# Substitutions in a minibinder against a DUF1573 domain-containing protein

The target was a DUF1573 domain-containing protein from Paracoccaceae.

Target sequence: MRPFLALLILATPAVAQETTTPPSPRDGGAVAQLLHAHTLFDLALARKDPLATLSAARLAAGITATDDDRAPTPPGEPVPATYPTAEVMFTAAKALAKEDDLVTDLTARTLTESANAPTLTVIRSTRGIAGGEAQVWQLPFFAASPAEIGLLGDGKANLDLSVTLAEDIPICLDTAPADRALCSFVPEENATFTITVTNLGETTATYSLLTN

Starting binder sequence: SDLGELINNPEEFARRLPTLNADEMEEVAGALMIDFLNRDDATRDREKRAKYLAIVDKANAIIKKLARGDDEGKVRKELEALFDESQEIIAAA

Structure prediction before any mutation:
Amino acid sequence: MRPFLALLILATPAVAQETTTPPSPRDGGAVAQLLHAHTLFDLALARKDPLATLSAARLAAGITATDDDRAPTPPGEPVPATYPTAEVMFTAAKALAKEDDLVTDLTARTLTESANAPTLTVIRSTRGIAGGEAQVWQLPFFAASPAEIGLLGDGKANLDLSVTLAEDIPICLDTAPADRALCSFVPEENATFTITVTNLGETTATYSLLTN
Amino acid sequence: SDLGELINNPEEFARRLPTLNADEMEEVAGALMIDFLNRDDATRDREKRAKYLAIVDKANAIIKKLARGDDEGKVRKELEALFDESQEIIAAA
Repeated sequence: MRPFLALLILATPAVAQETTTPPSPRDGGAVAQLLHAHTLFDLALARKDPLATLSAARLAAGITATDDDRAPTPPGEPVPATYPTAEVMFTAAKALAKEDDLVTDLTARTLTESANAPTLTVIRSTRGIAGGEAQVWQLPFFAASPAEIGLLGDGKANLDLSVTLAEDIPICLDTAPADRALCSFVPEENATFTITVTNLGETTATYSLLTN
Repeated sequence: SDLGELINNPEEFARRLPTLNADEMEEVAGALMIDFLNRDDATRDREKRAKYLAIVDKANAIIKKLARGDDEGKVRKELEALFDESQEIIAAA
């Protein structure tokens, strides 16, 4: 049997087609949106800008991060995620607004609207990583579906992200001297990808690996 | 006056805290949260970052309790303890 049962399973993905208009390269996916939200939050906080902070909160609130039990090699220390949540970002926006009743009211309305809106989901794994060390993840991604692999560090880490198919086919490399990295690609076939996170700093860092 | 300035003056904080209402305590907790978000953003020391973000999370928890109308006397004790913890962290830095 049962090749026709496999066709019925393929027909079930029609429900996913209702939720998956192919994103344009400029739209980014859920991982990109969460990373963008944190970058905006840092800038907004440095400028003491409550409206920009609120915008970051709104972007972060659109994403639900779900912890999982996948592990790297070496396994590293599993730790809780430490980056500010969307809830913290909303509270910061209100605090920065001070006596500005318009911005305070807008923050409250946006919080309520975000709490009632559907979210996109990312899968999150958070690890401590010693200075100079690497952690290697083996994760599957599906053909013809946009894959996103992101790092969100502890604010000041210097992390490199490398993605290869098998050990020697390069897919993506992000060596920017930052604690954030993003690799986006569309796999040609179902495959397991090798994801290497390297801490180029001298001290232990914490990072979250984020995948769609 | 700016109640947020109480986070920089431990004597004045101790003097004012018993008389702050829920909205005023929320303003002070908000100022503490913003201060420690800025300290977190400014540091390269990862061990300090964990301590700073712990203050942020506790301040956020206090703000949530005040917004939902929790007992002010209980929350006032929590804010006092958080402020004392924050001062120890600053002094150790």

All structures and outcomes described here are computed predictions, plausible but not verified by measurement.

## Trial 1: R49K

Predicted binding after R49K was better than that of the starting design. In binder helix 4, lysine kept arginine's packing against target D154 and the hydrogen bond to its backbone, but lost the salt bridge. Elsewhere, binder R46 gained a salt bridge with target E77, and binder D41 no longer sat near the like charge of target D42, so the benefit may have been indirect. This variant became the current lead.

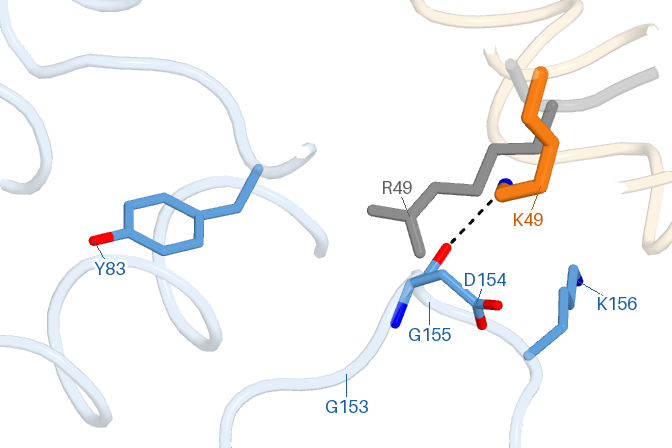
R49K beside target D154 and K156, with the old side chain in gray, the new one in orange and target residues in blue. Only one of the repeated predictions is pictured each time, with dashes for its possible hydrogen bonds; only those that persist from model to model count as bonds in the text.

## Trial 2: N60E

The N60E substitution sharply reduced predicted affinity and was dropped. N60, in binder helix 4, had rested against target V88 and hydrogen-bonded to T91. With glutamate, the binder could not be placed reliably, perhaps because a longer, negative side chain was poorly tolerated near target E87.

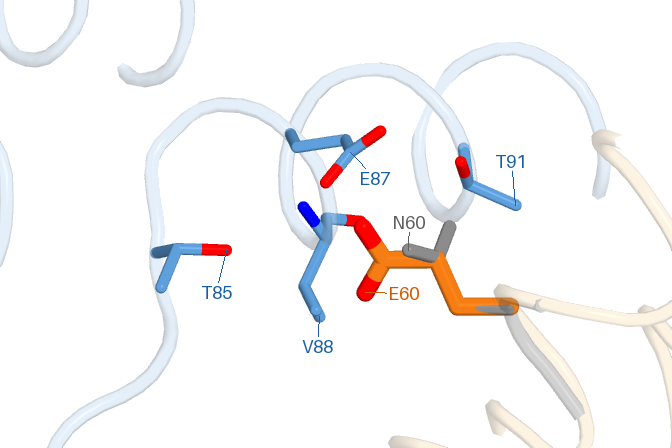
N60E laid onto the earlier design's pose, with target E87, V88 and T91.

## Trial 3: L37V+L53K

Swapped into the current lead, L37V+L53K severely impaired modelled binding. Binder L37 in helix 3 had packed against target L45 and V88, and binder L53 in helix 4 against target T82. The variant had no dependable bound arrangement. Shortening one hydrophobic side chain or putting a charge in place of the other could have been responsible, and neither change was kept.

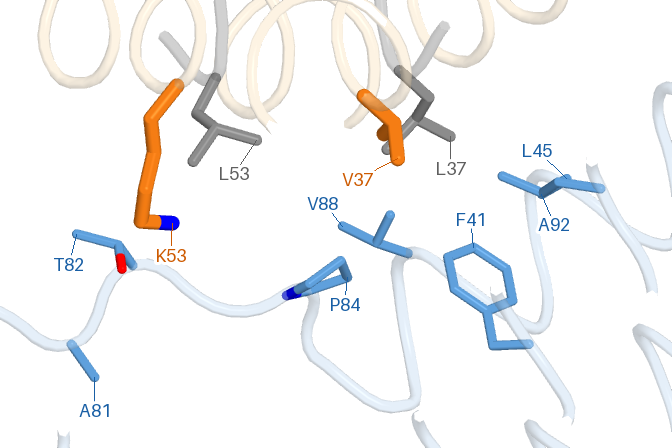
L37V+L53K with target F41, L45, T82 and V88.

## Trial 4: I34T

Swapping in I34T was predicted to leave a much weaker binder, so the current lead stood. I34, in binder helix 3, had sat against a hydrophobic patch of target L45, A92, A95 and L96. Threonine is smaller and polar, and probably covered this patch poorly, as no convincing complex emerged.

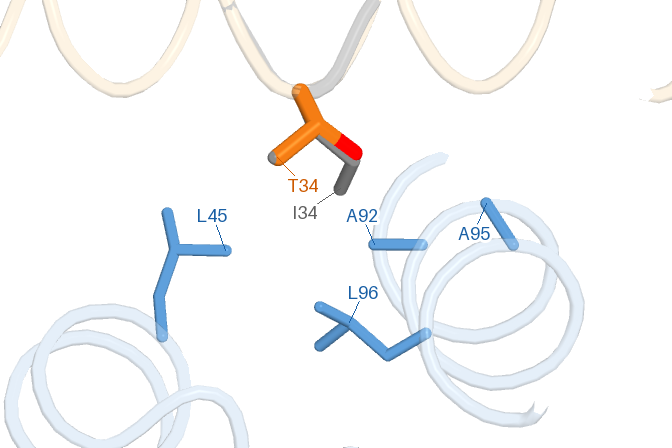
I34T laid onto the earlier design's pose, with target L45, A92, A95 and L96.

## Trial 5: L37I

Computed binding after L37I was worse than that of the current lead, and leucine stayed. Isoleucine touched target F41 in place of L45 and V88, while binder R46 lost a hydrogen bond to target T206. Since the two isomers are similarly hydrophobic, the position of the side-chain branch seemed to matter.

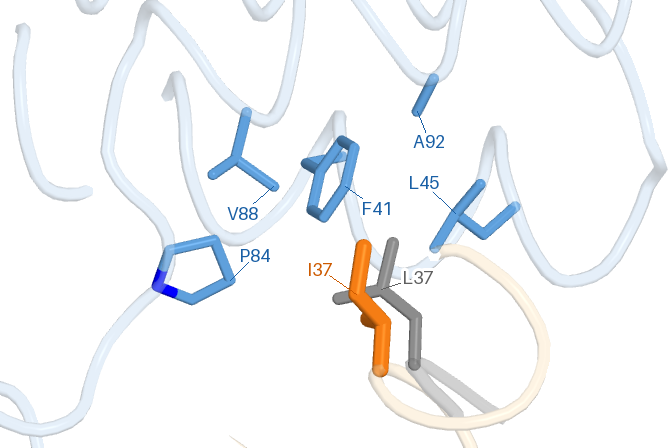
L37I among target F41, L45 and V88.

## Trial 6: D41P

The D41P substitution lowered predicted affinity and was not kept. D41, in binder helix 3, had made a backbone hydrogen bond to target K156, whereas proline made no lasting contact. Binder K49 also lost its hydrogen bond to the target D154 backbone, although binder R46 gained packing against target T206. Proline's rigid ring and missing amide hydrogen may have distorted the local backbone.

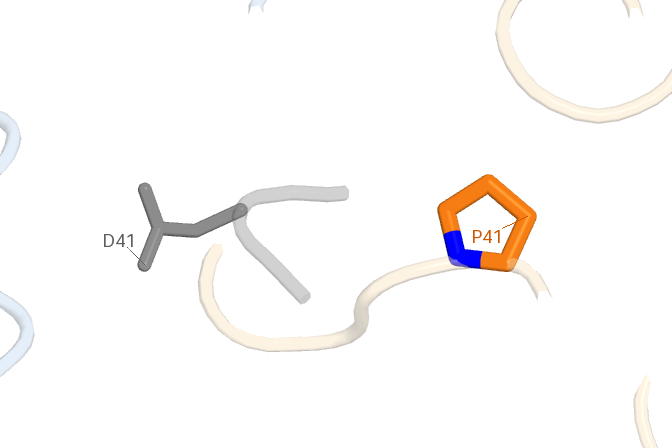
D41P, with the old binder laid onto the new pose and no target residue near enough to draw.

## Trial 7: I34Y

Introduced into the current lead, I34Y greatly impaired predicted binding and was rejected. Isoleucine's contacts with target L45, A92, A95 and L96 gave way to an uncertain placement of the binder. Together with I34T, this suggested that the patch suited a medium aliphatic side chain better than a small polar or bulky aromatic one.

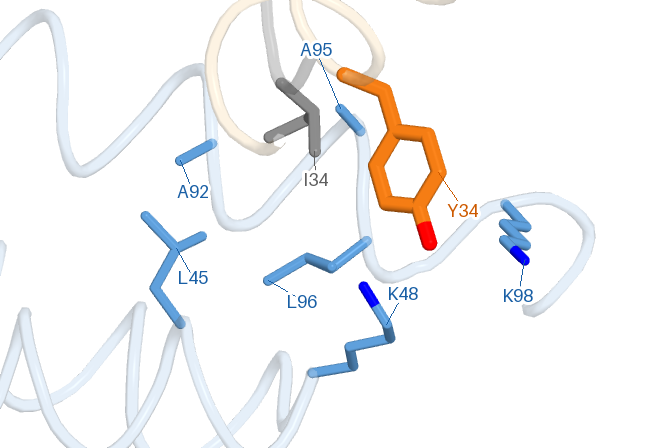
I34Y with target L45, A92, A95 and L96.

## Trial 8: D57S

With D57S swapped in, the design was expected to be a far weaker binder, and aspartate was retained. D57, in binder helix 4, had only grazed target V88, yet the serine variant could not be positioned with confidence. That marginal contact did not explain so large a loss.

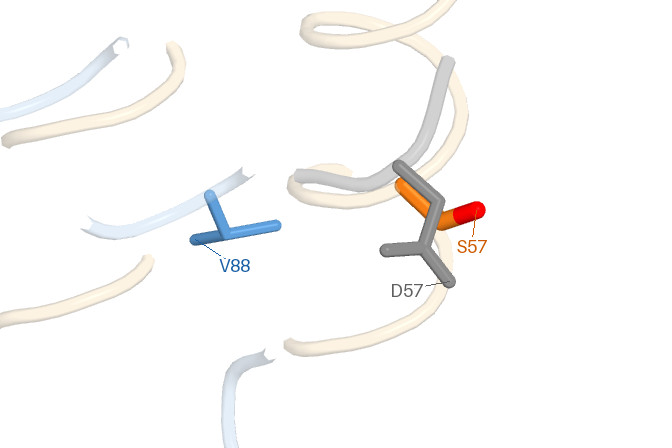
D57S near target V88.

## Trial 9: D40W

Modelled binding after D40W was better than that of the current lead. D40, in binder helix 3, had made no consistent target contact, but tryptophan reached target P84. Binder L53 also gained packing against target Y83 and P84. Aromatic rings pack well against proline, and the added coverage of this loop apparently outweighed the return of binder D41 to the vicinity of target D42. D40W was carried forward with R49K.

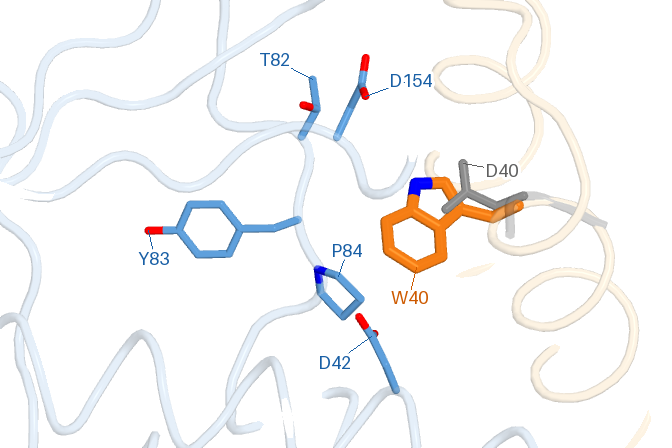
D40W with target T82, Y83 and P84.

## Trial 10: S1H

The S1H substitution was about neutral for predicted affinity and was not adopted. Neither serine nor histidine, in the loop at the binder's N terminus, engaged the target persistently, which probably explained the indifference.

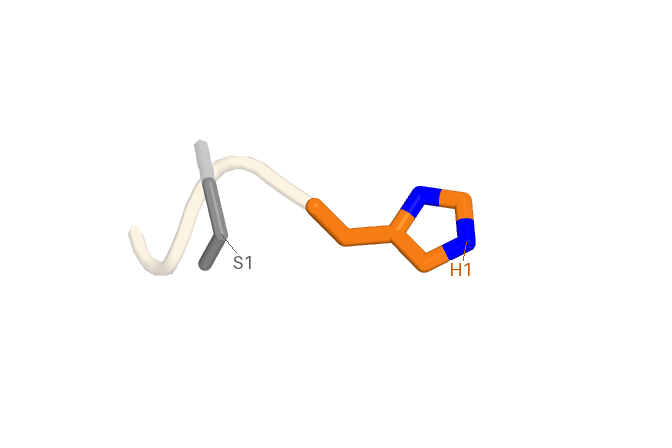
S1H, with no target residue close enough to draw.

## Trial 11: I63Q

Placed in the current lead, I63Q left computed binding essentially unaltered. In binder helix 4, glutamine lay against target T91 as isoleucine had, suggesting that this contact did not require a fully hydrophobic side chain. The current lead kept I63.

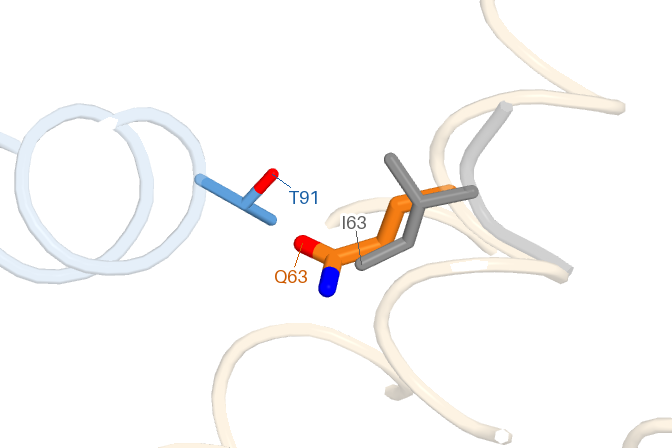
I63Q beside target T91.

## Trial 12: W40F+R46Q

Swapping in W40F+R46Q was predicted to give a weaker binder, and the pair was set aside. Phenylalanine still covered target P84. In binder helix 4, Q46 kept arginine's packing against target T204 and A205, but traded the salt bridge with target E77 and the hydrogen bond to T206 for a hydrogen bond to D154. Either the smaller ring or the lost arginine interactions could have accounted for the decline.

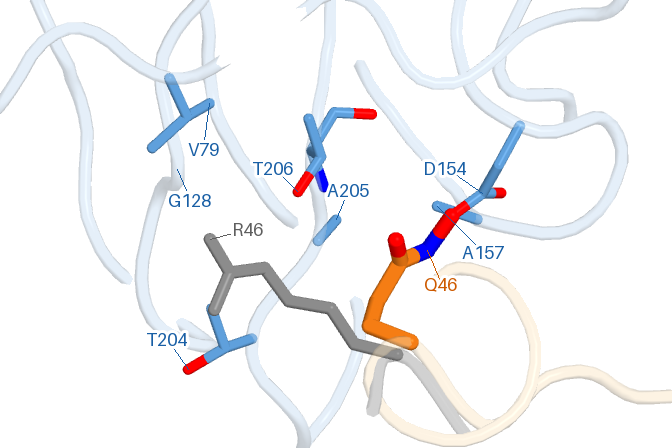
R46Q with target D154, T204, A205 and T206.

## Trial 13: L53M+K64Y

Predicted binding after L53M+K64Y was far worse than that of the current lead, which stayed unchanged. Both positions lay in binder helix 4. Methionine kept contact with target T82 and P84 but lost Y83, while tyrosine still leaned on target E87 without lysine's salt bridge. Poorer loop packing and the missing charge pair were both plausible causes, and this trial could not separate them.

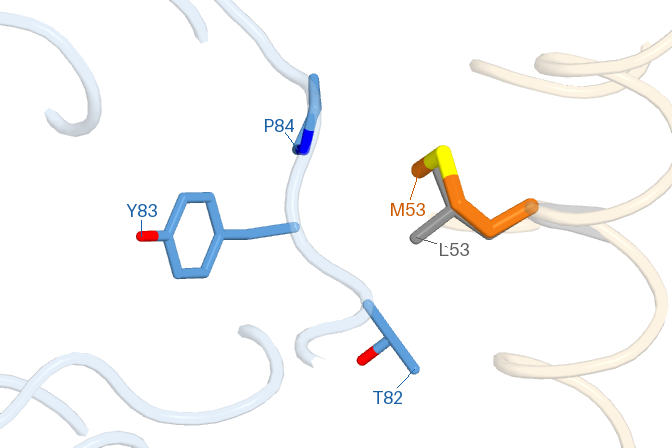
L53M with target T82, Y83 and P84.

## Trial 14: N60T+A67E

The N60T+A67E substitutions, both in binder helix 4, greatly enhanced predicted affinity. T60 packed against target E87 and T91, replacing asparagine's contact with V88 and hydrogen bond to T91. Binder E67 formed a salt bridge with target K94, where alanine had made no stable contact, and binder M33 gained packing against target V88. A snugger fit and the new charge pair may both have helped, but neither substitution was tried alone. Both entered the current lead.

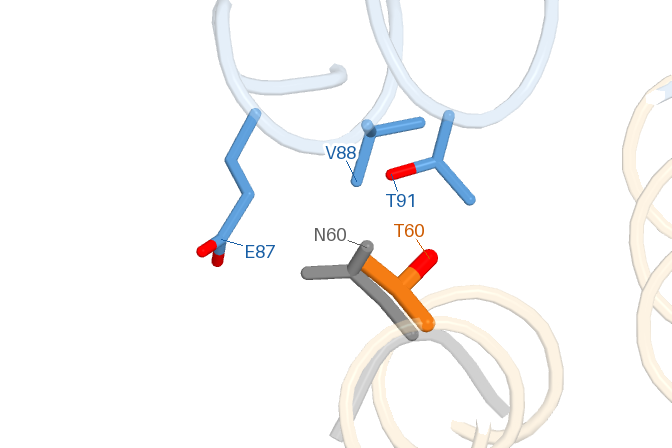
N60T with target E87, V88 and T91.

## Trial 15: T60S

Swapped into the current lead, T60S impaired modelled binding, so threonine stayed. Serine hydrogen-bonded to target T91 but gave up the packing against E87 and T91, and binder M33 lost its contact with target V88. Threonine's extra methyl group thus appeared to be worth more here than the hydrogen bond.

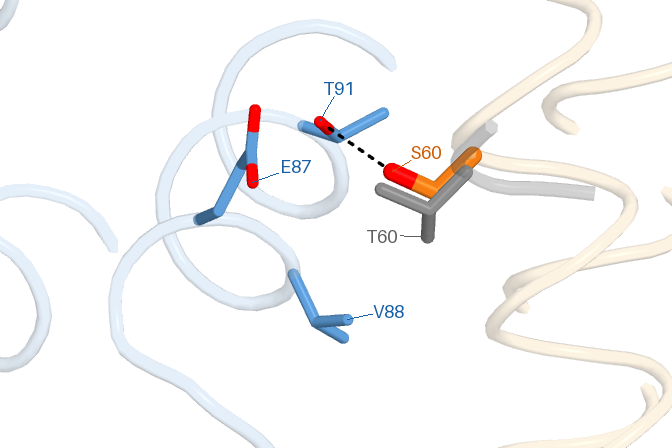
T60S with target E87, V88 and T91.

## Trial 16: W40H+I63L

Swapping in W40H+I63L was expected to leave a much weaker binder, and neither was kept. Histidine hydrogen-bonded to the backbone of target T82 instead of covering P84, which binder L53 also ceased to touch. Binder L63 preserved the contact with target T91. The lost packing and the earlier tolerance of I63Q pointed toward position 40, although a cost from leucine could not be excluded.

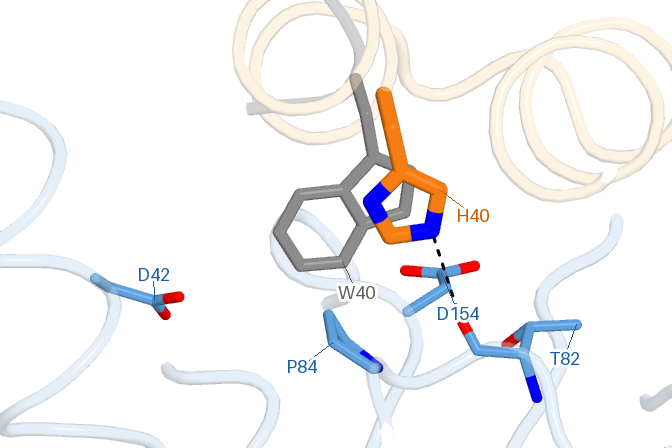
W40H with target T82 and P84.

## Trial 17: R44T

Computed binding after R44T was roughly on par with that of the current lead, which kept R44. At this binder loop position, both residues rested against target K156, so arginine's length and charge seemed dispensable.

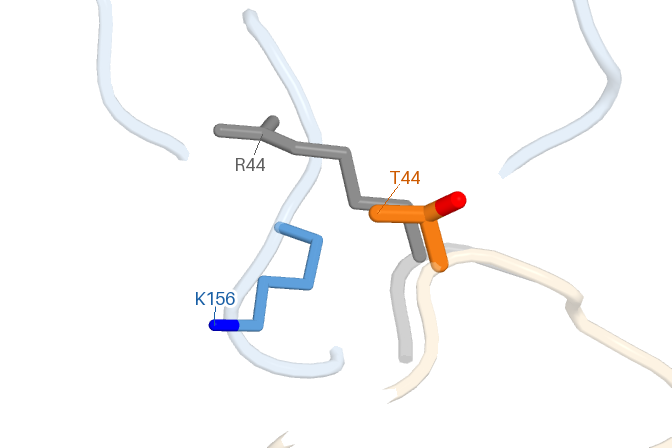
R44T beside target K156.

## Final design

The best design of the series carried D40W+R49K+N60T+A67E. It was predicted to bind far better than the starting design, and its interface was modelled with confidence.

Final binder sequence: SDLGELINNPEEFARRLPTLNADEMEEVAGALMIDFLNRWDATRDREKKAKYLAIVDKATAIIKKLERGDDEGKVRKELEALFDESQEIIAAA

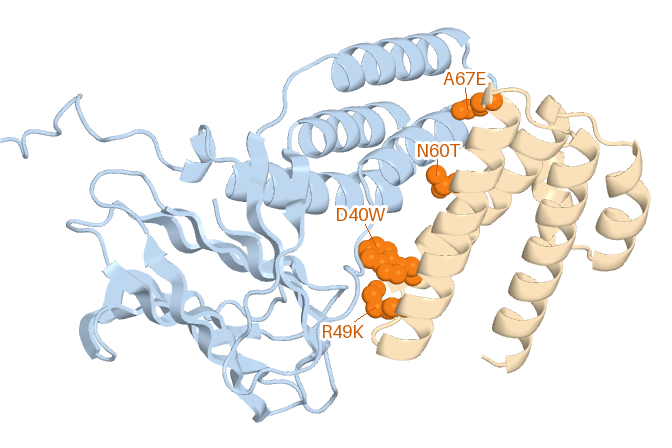
The whole final complex, with the target in pale blue, the binder in pale orange and side chains that differ from the start as orange spheres.

## What this target wants from a binder

The predictions favored a hydrophobic face on binder helix 3, with M33, I34 and L37 covering target F41, L45, V88, T91, A92, A95 and L96. Shape appeared to count, as isoleucine at 34 and leucine at 37 outperformed the alternatives tried. The target's T82–P84 loop was best served by a large aromatic side chain, tryptophan, at binder position 40 and leucine at 53. At binder position 60, a compact threonine suited target E87 and T91.

Around this core, the favored design paired binder E26 and E67 with target K94. It also placed basic side chains on the binder: R46 against target T204–T206, K49 against target D154 and K64 against target E87. Binder positions 1, 44 and 63 each tolerated the one substitution tried there alone.

The predictions argued against threonine or tyrosine at binder position 34, β-branching at 37, proline at 41, serine at 57, and glutamate or serine at 60. Smaller rings at 40 and replacements of binder R46, L53 or K64 were also disfavored, though only as parts of paired substitutions.